Client: The target is a thioredoxin-like fold domain-containing protein from an unclassified Sulfurospirillum: MYVLKLFLRVAFVFFISSHTVFAQNYELKCVAEKALKEKKLLLISVVSENCYFCKKMDKDVFSNKRVIKKIHKQYERIAIIAGVESIPNFLHVEAYPTNFLIDPKTFNIIDEYVGYIGAKDFLELLDMVYKLEMSHKNVEND

The starting nanobody is: QVQLQESGGGLVQAGGSLRLSCAASGSILSDDLMGWYRQAPGKQREFVAISGNRLTKYAGSVKGRFTISRDNAKNTVYLQMNSLEPEDTAVYYCNVITDDDQYWGQGTQVTVSA

Folding the sequences together gives this model.
């Protein structure tokens, strides 16, 4: 009885953990394929539950109409809550929030922003990186 | 329609400096990107530097040696090139990137002799 109950608890935790990691990796690949098809980049936002600056950035930046339009036009965004969801292995996160701009083809990190950035600066960074990356790729293919 | 005219290229010895200018004709918004690419013989055109409204970015190979600046009143972008190396030898192209289009200048030759 006790050994069976312990085995079921361990198997349940392992099953949930493995299933969540597999589902997140599949979702990332699907979002990356969509981004490639639509000539967009990836934006991965890594946050935590009790993060003052994460909530401040949600309020000031990710609810800003100009930022929303820019992201929708140029990026596919995924938000990851550390401790609730697994962080992809290629991302090294030391503080929250951290926003990664990523090439959806290679998963190379194009740019990384640690901490709070206001809407005006974030909008300009998103636009500059997108235009530069797409201009660079067009030059190489020509 | 935007037309771009570069100037300031030439021959310089290693360790020297040059300043490139690019004047844009037509309508340029402060949010439009103005910048520089270069192409050495037999190589692909590569990014050098770009300026937005308030922010700038540089290629790693030129960071610390080159400085981009912009005068919106004159619709002109500048590239100050210091500590020039033979590897900087290329045709330098002015570039404007808008929401919808990308524009190129004719290019100006920069030659850095050993």
């Amino acid at each position: 009885m006790y050994v069976l109950k312990l085995f079921l608890r361990v198997a349940f935790v392992f099953f949930i953990s493995s299933h969540t990691v597999f589902a997140q990796n599949y979702e990332l690949k699907c979002v990356a394929e969509k981004a490639l098809k639509e000539k967009k980049l990836l934006l991965i936002s890594v946050v935590s539950e009790n993060c003052y600056f994460c909530k401040k950035m949600d309020k000031d930046v990710f609810s800003n109409k100009r930022v929303i339009k820019k992201i929708h036009k140029q990026y596919e965004r995924i938000a990851i809550i550390a401790g609730v969801e697994s962080i992809p292995n290629f991302l090294h996160v030391e503080a929250y929030p951290t926003n990664f701009l990523i090439d959806p083809k290679t998963f190379n990190i194009i740019d990384e922003y640690v901490g709070y950035i206001g809407a005006k600066d974030f909008l300009e960074l998103l636009d500059m990186v997108y235009k530069l990356e797409m201009s660079h790729k067009n030059v190489e293919n020509d | 329609q935007v037309q771009l005219q570069e100037s300031g290229g030439g021959l310089v010895q290693a360790g020297g400096s040059l300043r490139l200018s690019c004047a844009a004709s037509g309508s340029i918004l402060s949010d439009d990107l103005m910048g520089w690419y270069r192409q050495a013989p037999g190589k692909q055109r590569e990014f050098v530097a770009i300026s937005g409204n308030r922010l700038t970015k540089y290629a790693g190979s030129v960071k610390g040696r080159f400085t981009i600046s912009r005068d919106n009143a004159k619709n002109t972008v500048y590239l100050q090139m210091n500590s020039l190396e033979p590897e900087d030898t290329a045709v330098y192209y002015c570039n404007v990137i808008t929401d919808d289009d990308q524009y190129w200048g004719q290019g100006t030759q920069v030659t850095v002799s050993a």

Where do they meet?

Consultant: Mainly along a helical face of the target, running from acidic Asp121 and Glu124 through nonpolar Leu125, Met128 and Leu132 to Lys131 and Ser135, with Asp111 on a nearby strand. Numbering is sequential along each chain, and every residue we discuss from 111 upward is the target's. All structures and effects here come from computation, not measurement.

Client: Each step modifies the best design so far, the template. The first is D31G+L33R, in CDR1. Asp31 grazes the target's Asp127 and Lys131, while Leu33 rests against Met128 and Lys131.

Consultant: Predicted binding is sharply reduced. The variant cannot be placed reliably, and this step cannot say which substitution is responsible.

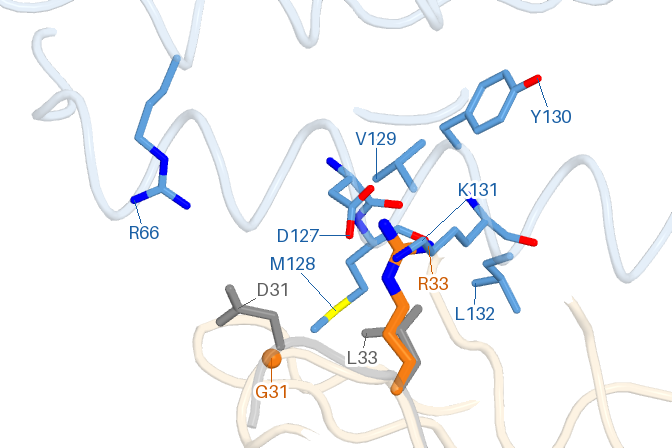
D31G+L33R overlaid on the template's pose near Asp127, Met128 and Lys131, with old side chains gray, new ones orange and target residues blue. These views use one predicted model apiece and draw its polar contacts as dashes; the text goes by what most predictions agree on, which may be fewer bonds.

Client: What about L55F, in CDR2? Leu55 lies against the target's Glu124 and Leu125, with a backbone hydrogen bond to Glu124.

Consultant: That is a better predicted binder and becomes the template. Phe55 extends the contact to Asp121 and Met128. The broad ring probably covers more nonpolar surface, outweighing the loss of CDR2's backbone bonds to Glu124.

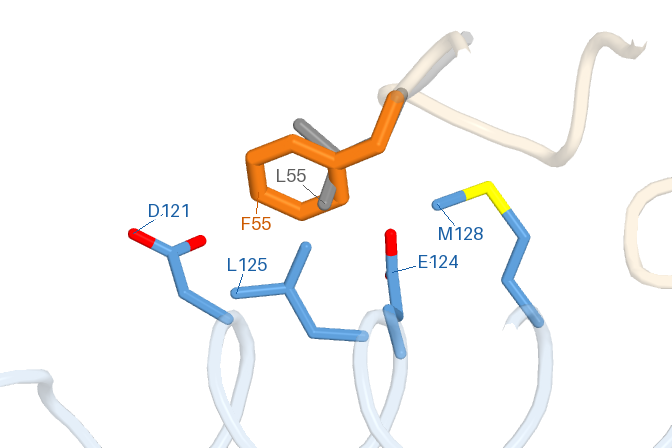
L55F beside the target's Asp121, Glu124, Leu125 and Met128.

Client: And L33R+F55Y? Leu33 now touches Met128, Lys131 and Leu132, and Phe55 covers the patch you just described.

Consultant: The pair is computed to be highly unfavorable, with no dependable binding arrangement. Arg33 is a suspect, since it also appears in the first step, but the tyrosine's effect cannot be separated out.

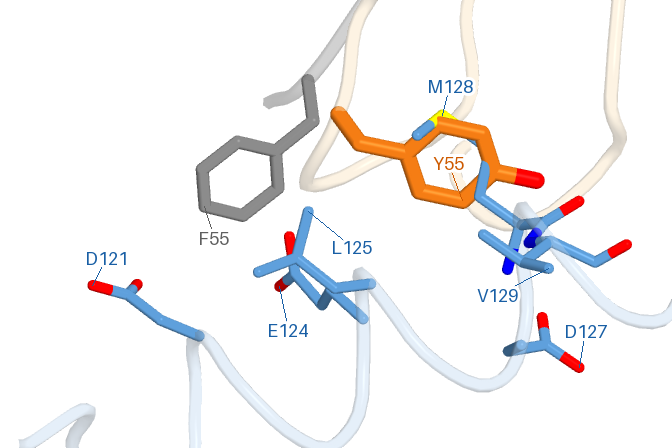
F55Y overlaid on the template's pose, near the target's Glu124, Leu125 and Met128.

Client: Next is D31P. In this template, Asp31 sits near the like-charged Asp127 and makes a backbone hydrogen bond to Lys131.

Consultant: Expect a much weaker binder. Pro31 has no lasting target contact, although the binder's Asp32 gains a salt bridge to Lys131. Proline restricts the backbone and lacks an amide hydrogen, so it may distort CDR1.

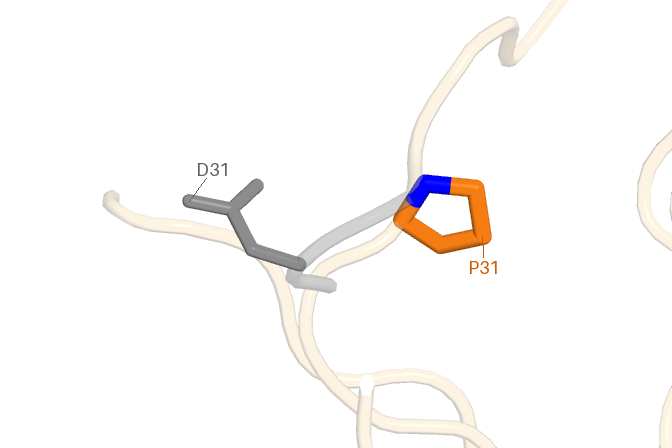
D31P with the template overlaid on the new pose, and no target residue close enough to draw.

Client: Does L33V matter? It shortens the side chain touching Met128, Lys131 and Leu132.

Consultant: Predicted binding is essentially unchanged, so Leu33 stays. Valine no longer reaches Leu132 but still meets Met128 and Lys131, which seems to be enough.

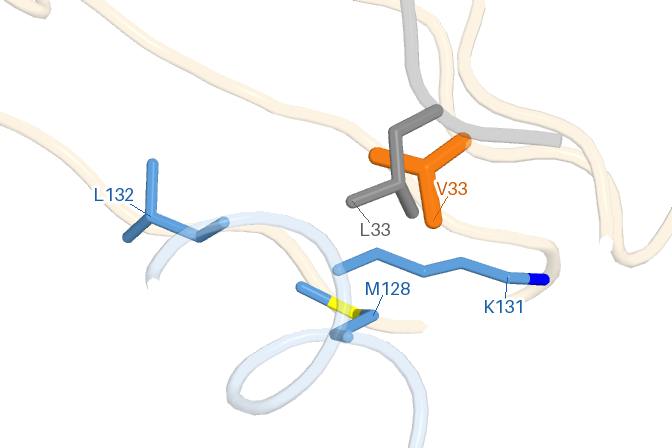
L33V with the target's Met128, Lys131 and Leu132.

Client: How about D32G? Asp32, in CDR1, has no persistent contact with the target.

Consultant: It is computed to be neutral and is not kept. Gly32 makes no steady contact either. CDR2 regains backbone bonds to Glu124 while Asp31 loses its bond to Lys131, with no net benefit.

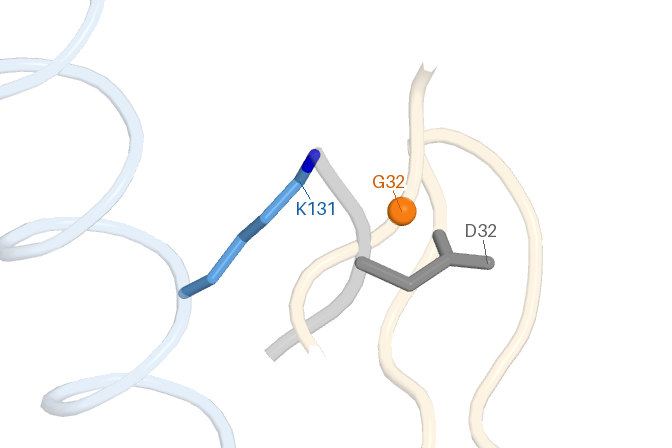
D32G near the target's Lys131.

Client: Then D31K+I50F. Asp31 is near Asp127 and bonded to Lys131, while Ile50, in CDR2, only brushes Met128 and Leu132.

Consultant: Predicted binding stays about level, and so the template stands. Lys31 makes no stable contact, and Phe50 settles against Leu132 while Phe55 loses Met128. Gains and losses may cancel, but Asp31's bond looks dispensable.

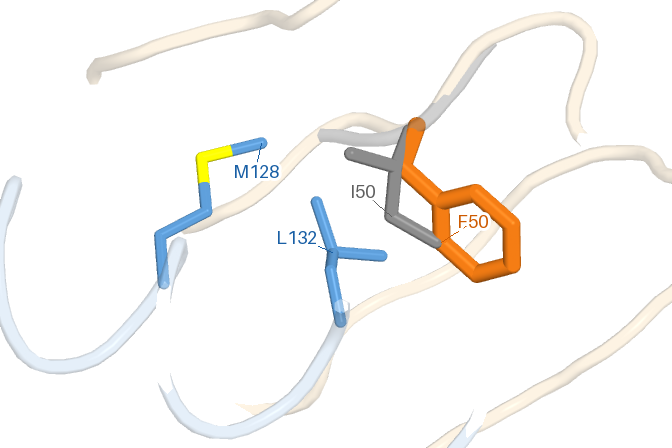
I50F beside the target's Met128 and Leu132.

Client: What does N53D do? Asn53, in CDR2, makes only glancing contact with Glu124.

Consultant: It makes no appreciable difference to predicted binding, and Asn53 remains. Asp53 brings a negative charge near Glu124, but perhaps water screens the repulsion.

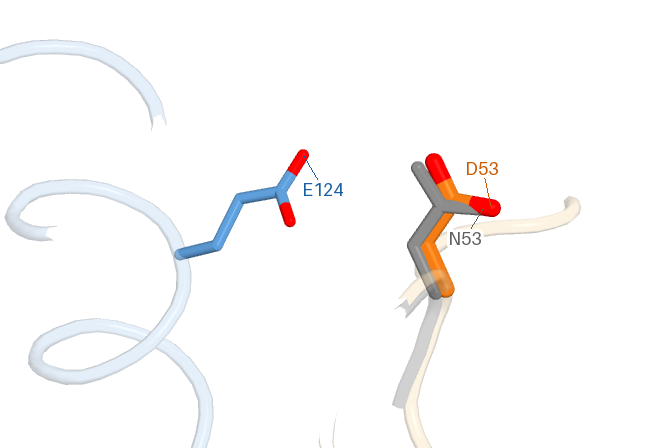
N53D next to the target's Glu124.

Client: Consider F55R+I97R. Phe55 spans Asp121, Glu124, Leu125 and Met128, while Ile97, in CDR3, leans on Lys131 and Ser135.

Consultant: Together they are predicted to destabilize the complex. Arg55 covers the same residues and adds a backbone bond to Glu124, while Arg97 hydrogen-bonds to Ser135 and the backbone of Lys131. Placing charge against Leu125 and Met128, or beside Lys131, may cost more than those bonds return, though either arginine could be responsible.

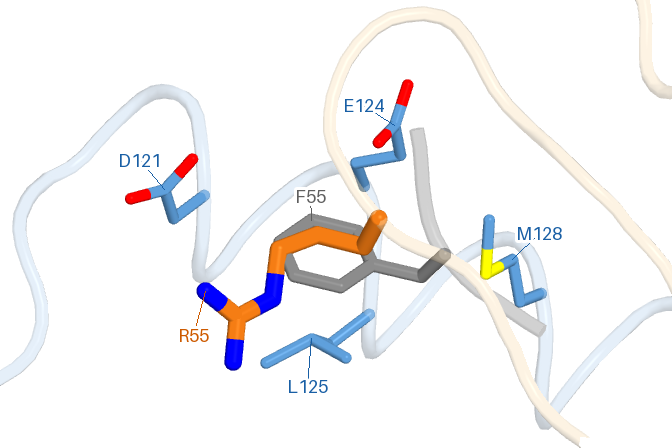
F55R against the target's Asp121, Glu124, Leu125 and Met128.

Client: And L33R alone, replacing the leucine that contacts Met128, Lys131 and Leu132?

Consultant: It is a far poorer predicted binder, with no trustworthy placement on the target. A positive charge probably fits badly between nonpolar Met128 and positive Lys131. This substitution could account for both earlier losses involving it, leaving D31G and F55Y unjudged.

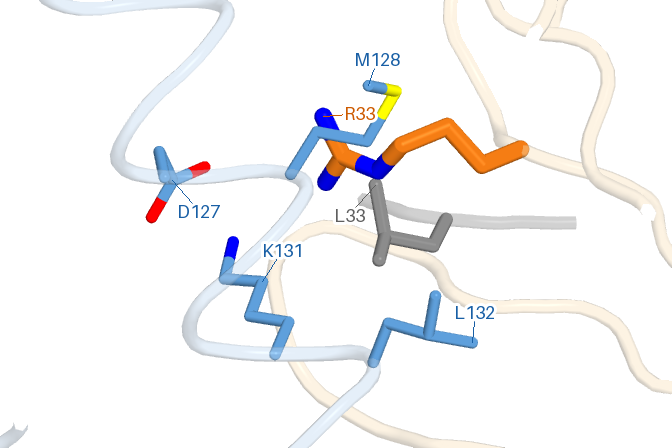
L33R near the target's Asp127, Met128, Lys131 and Leu132.

Client: What about L33F, replacing that same leucine?

Consultant: Predicted binding is improved, and Phe33 joins Phe55 in the template. The ring lies across Asp127, Met128 and Lys131, giving up Leu132, and the binder's Asn53 and Arg54 regain backbone bonds to Glu124. A flat, uncharged face likely suits the methionine and the hydrocarbon stem of the lysine.

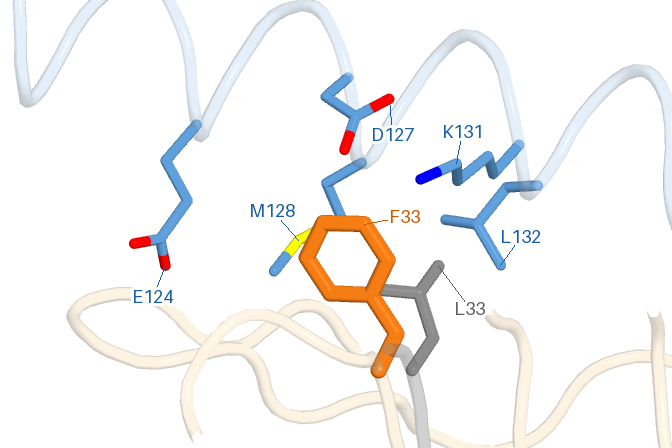
L33F among the target's Glu124, Asp127, Met128, Lys131 and Leu132.

Client: Now G52K, in CDR2. Gly52 is just within reach of Glu124 and Met128.

Consultant: This is computed to be very unfavorable, and no reliable complex emerges. Although Glu124 offers an opposite charge, there may be no room for a long side chain, or the loop may need glycine's flexibility.

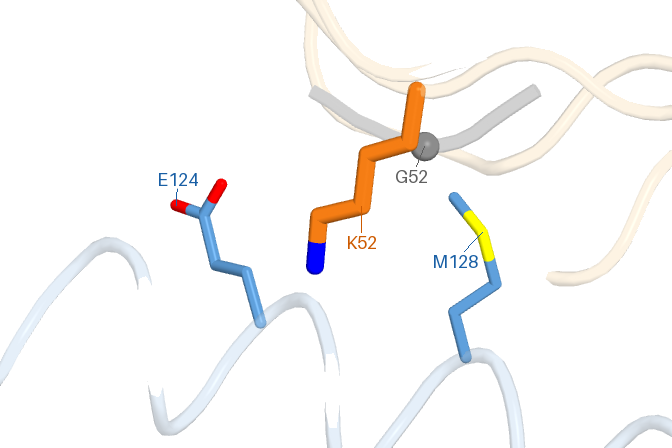
G52K near the target's Glu124 and Met128.

Client: And I50A? In the current template, Ile50 sits against both Met128 and Leu132.

Consultant: The variant is expected to be a much weaker binder. Ala50 keeps Leu132 but loses Met128, probably leaving a gap in the nonpolar center. A salt bridge gained between the binder's Arg54 and Glu124 does not compensate.

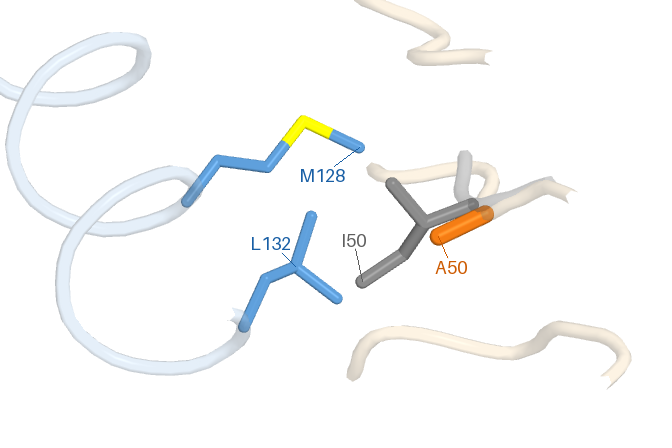
I50A with the target's Met128 and Leu132.

Client: Next, S51P+R54K, both in CDR2. Ser51 skims Met128. Arg54 lies near Lys120, forms a salt bridge with Asp121, and has both side-chain contact and a backbone bond with Glu124.

Consultant: Predicted binding is greatly reduced. Pro51 still skims Met128, and Lys54 keeps the salt bridge and backbone bond, though it no longer rests against Glu124. Those small differences hardly explain the drop. Proline might strain the backbone, but neither substitution is tested alone.

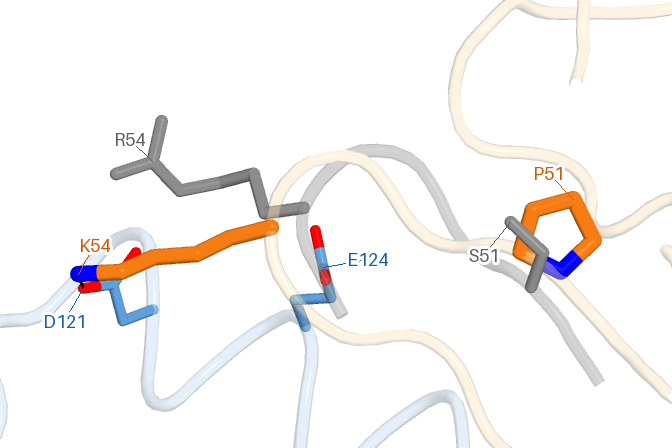
S51P+R54K near the target's Asp121 and Glu124.

Client: What of F33A, which removes the ring lying over Asp127, Met128 and Lys131?

Consultant: It is predicted to destabilize the complex severely. Ala33 reaches only Lys131, and CDR2 loses its backbone bonds to Glu124. Valine, leucine and phenylalanine all reach Met128, so covering it with a nonpolar group appears to be this position's job.

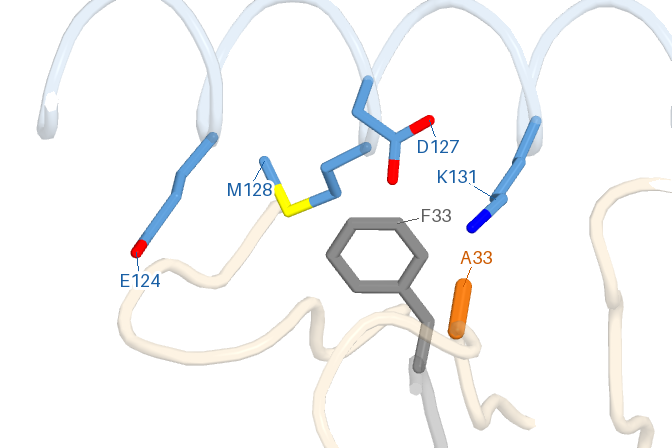
F33A with the target's Glu124, Asp127, Met128 and Lys131.

Client: And N53D+I97Y? Asn53 now has a backbone bond to Glu124, and Ile97 touches Lys131.

Consultant: This is a better predicted binder and becomes the template. Tyr97 lies along Lys131, Leu132 and Ser135, hydrogen-bonding to the serine, and Asp53 keeps the backbone bond. The binder's Thr98 gains a backbone bond to Lys131, and Phe33 reaches Glu124. Tyrosine is the likelier contributor, since N53D alone is neutral on an earlier template, but I97Y is never tested by itself.

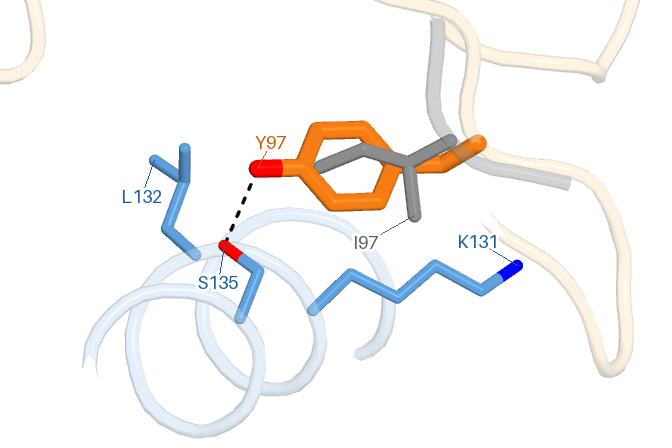
I97Y against the target's Lys131, Leu132 and Ser135.

Client: Which design is best overall?

Consultant: That one, carrying L33F+N53D+L55F+I97Y. It is a far better predicted binder than the start, with a confidently modelled interface. Its sequence is: QVQLQESGGGLVQAGGSLRLSCAASGSILSDDFMGWYRQAPGKQREFVAISGDRFTKYAGSVKGRFTISRDNAKNTVYLQMNSLEPEDTAVYYCNVYTDDDQYWGQGTQVTVSA

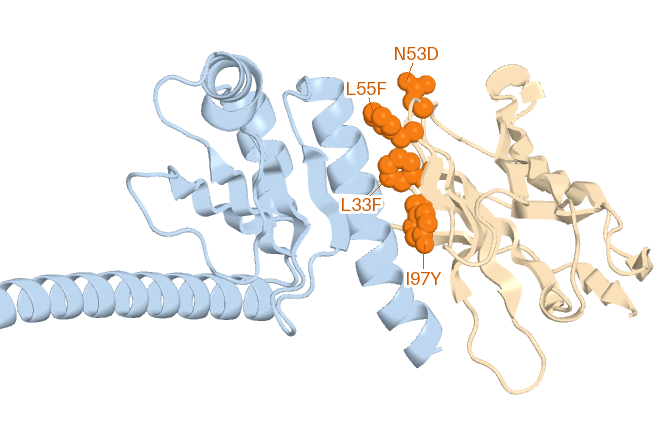
The whole final complex, with the target pale blue, the binder pale orange and side chains that differ from the start as orange spheres.

Client: So what does this target want from a binder?

Consultant: The predictions favor nonpolar, often aromatic, coverage of the helix around Met128. That means phenylalanine at binder position 33 over Met128 and Lys131, phenylalanine at 55 over Glu124 and Leu125, and a sizeable hydrophobic residue at 50, joining framework Phe47 against Leu132. Position 97 probably benefits from tyrosine, which offers both a ring and a hydroxyl for Ser135.

Around that center, the modelled complex keeps salt bridges from the binder's Arg54 to Asp121 and Lys57 to Asp111, plus CDR2 backbone bonds to Glu124. Positions 32 and 53 tolerate the substitutions tried.

The predictions argue against arginine at 33, alanine at 33 or 50, lysine in place of Gly52, and proline at 31. They also disfavor F55R+I97R and S51P+R54K, though only as pairs.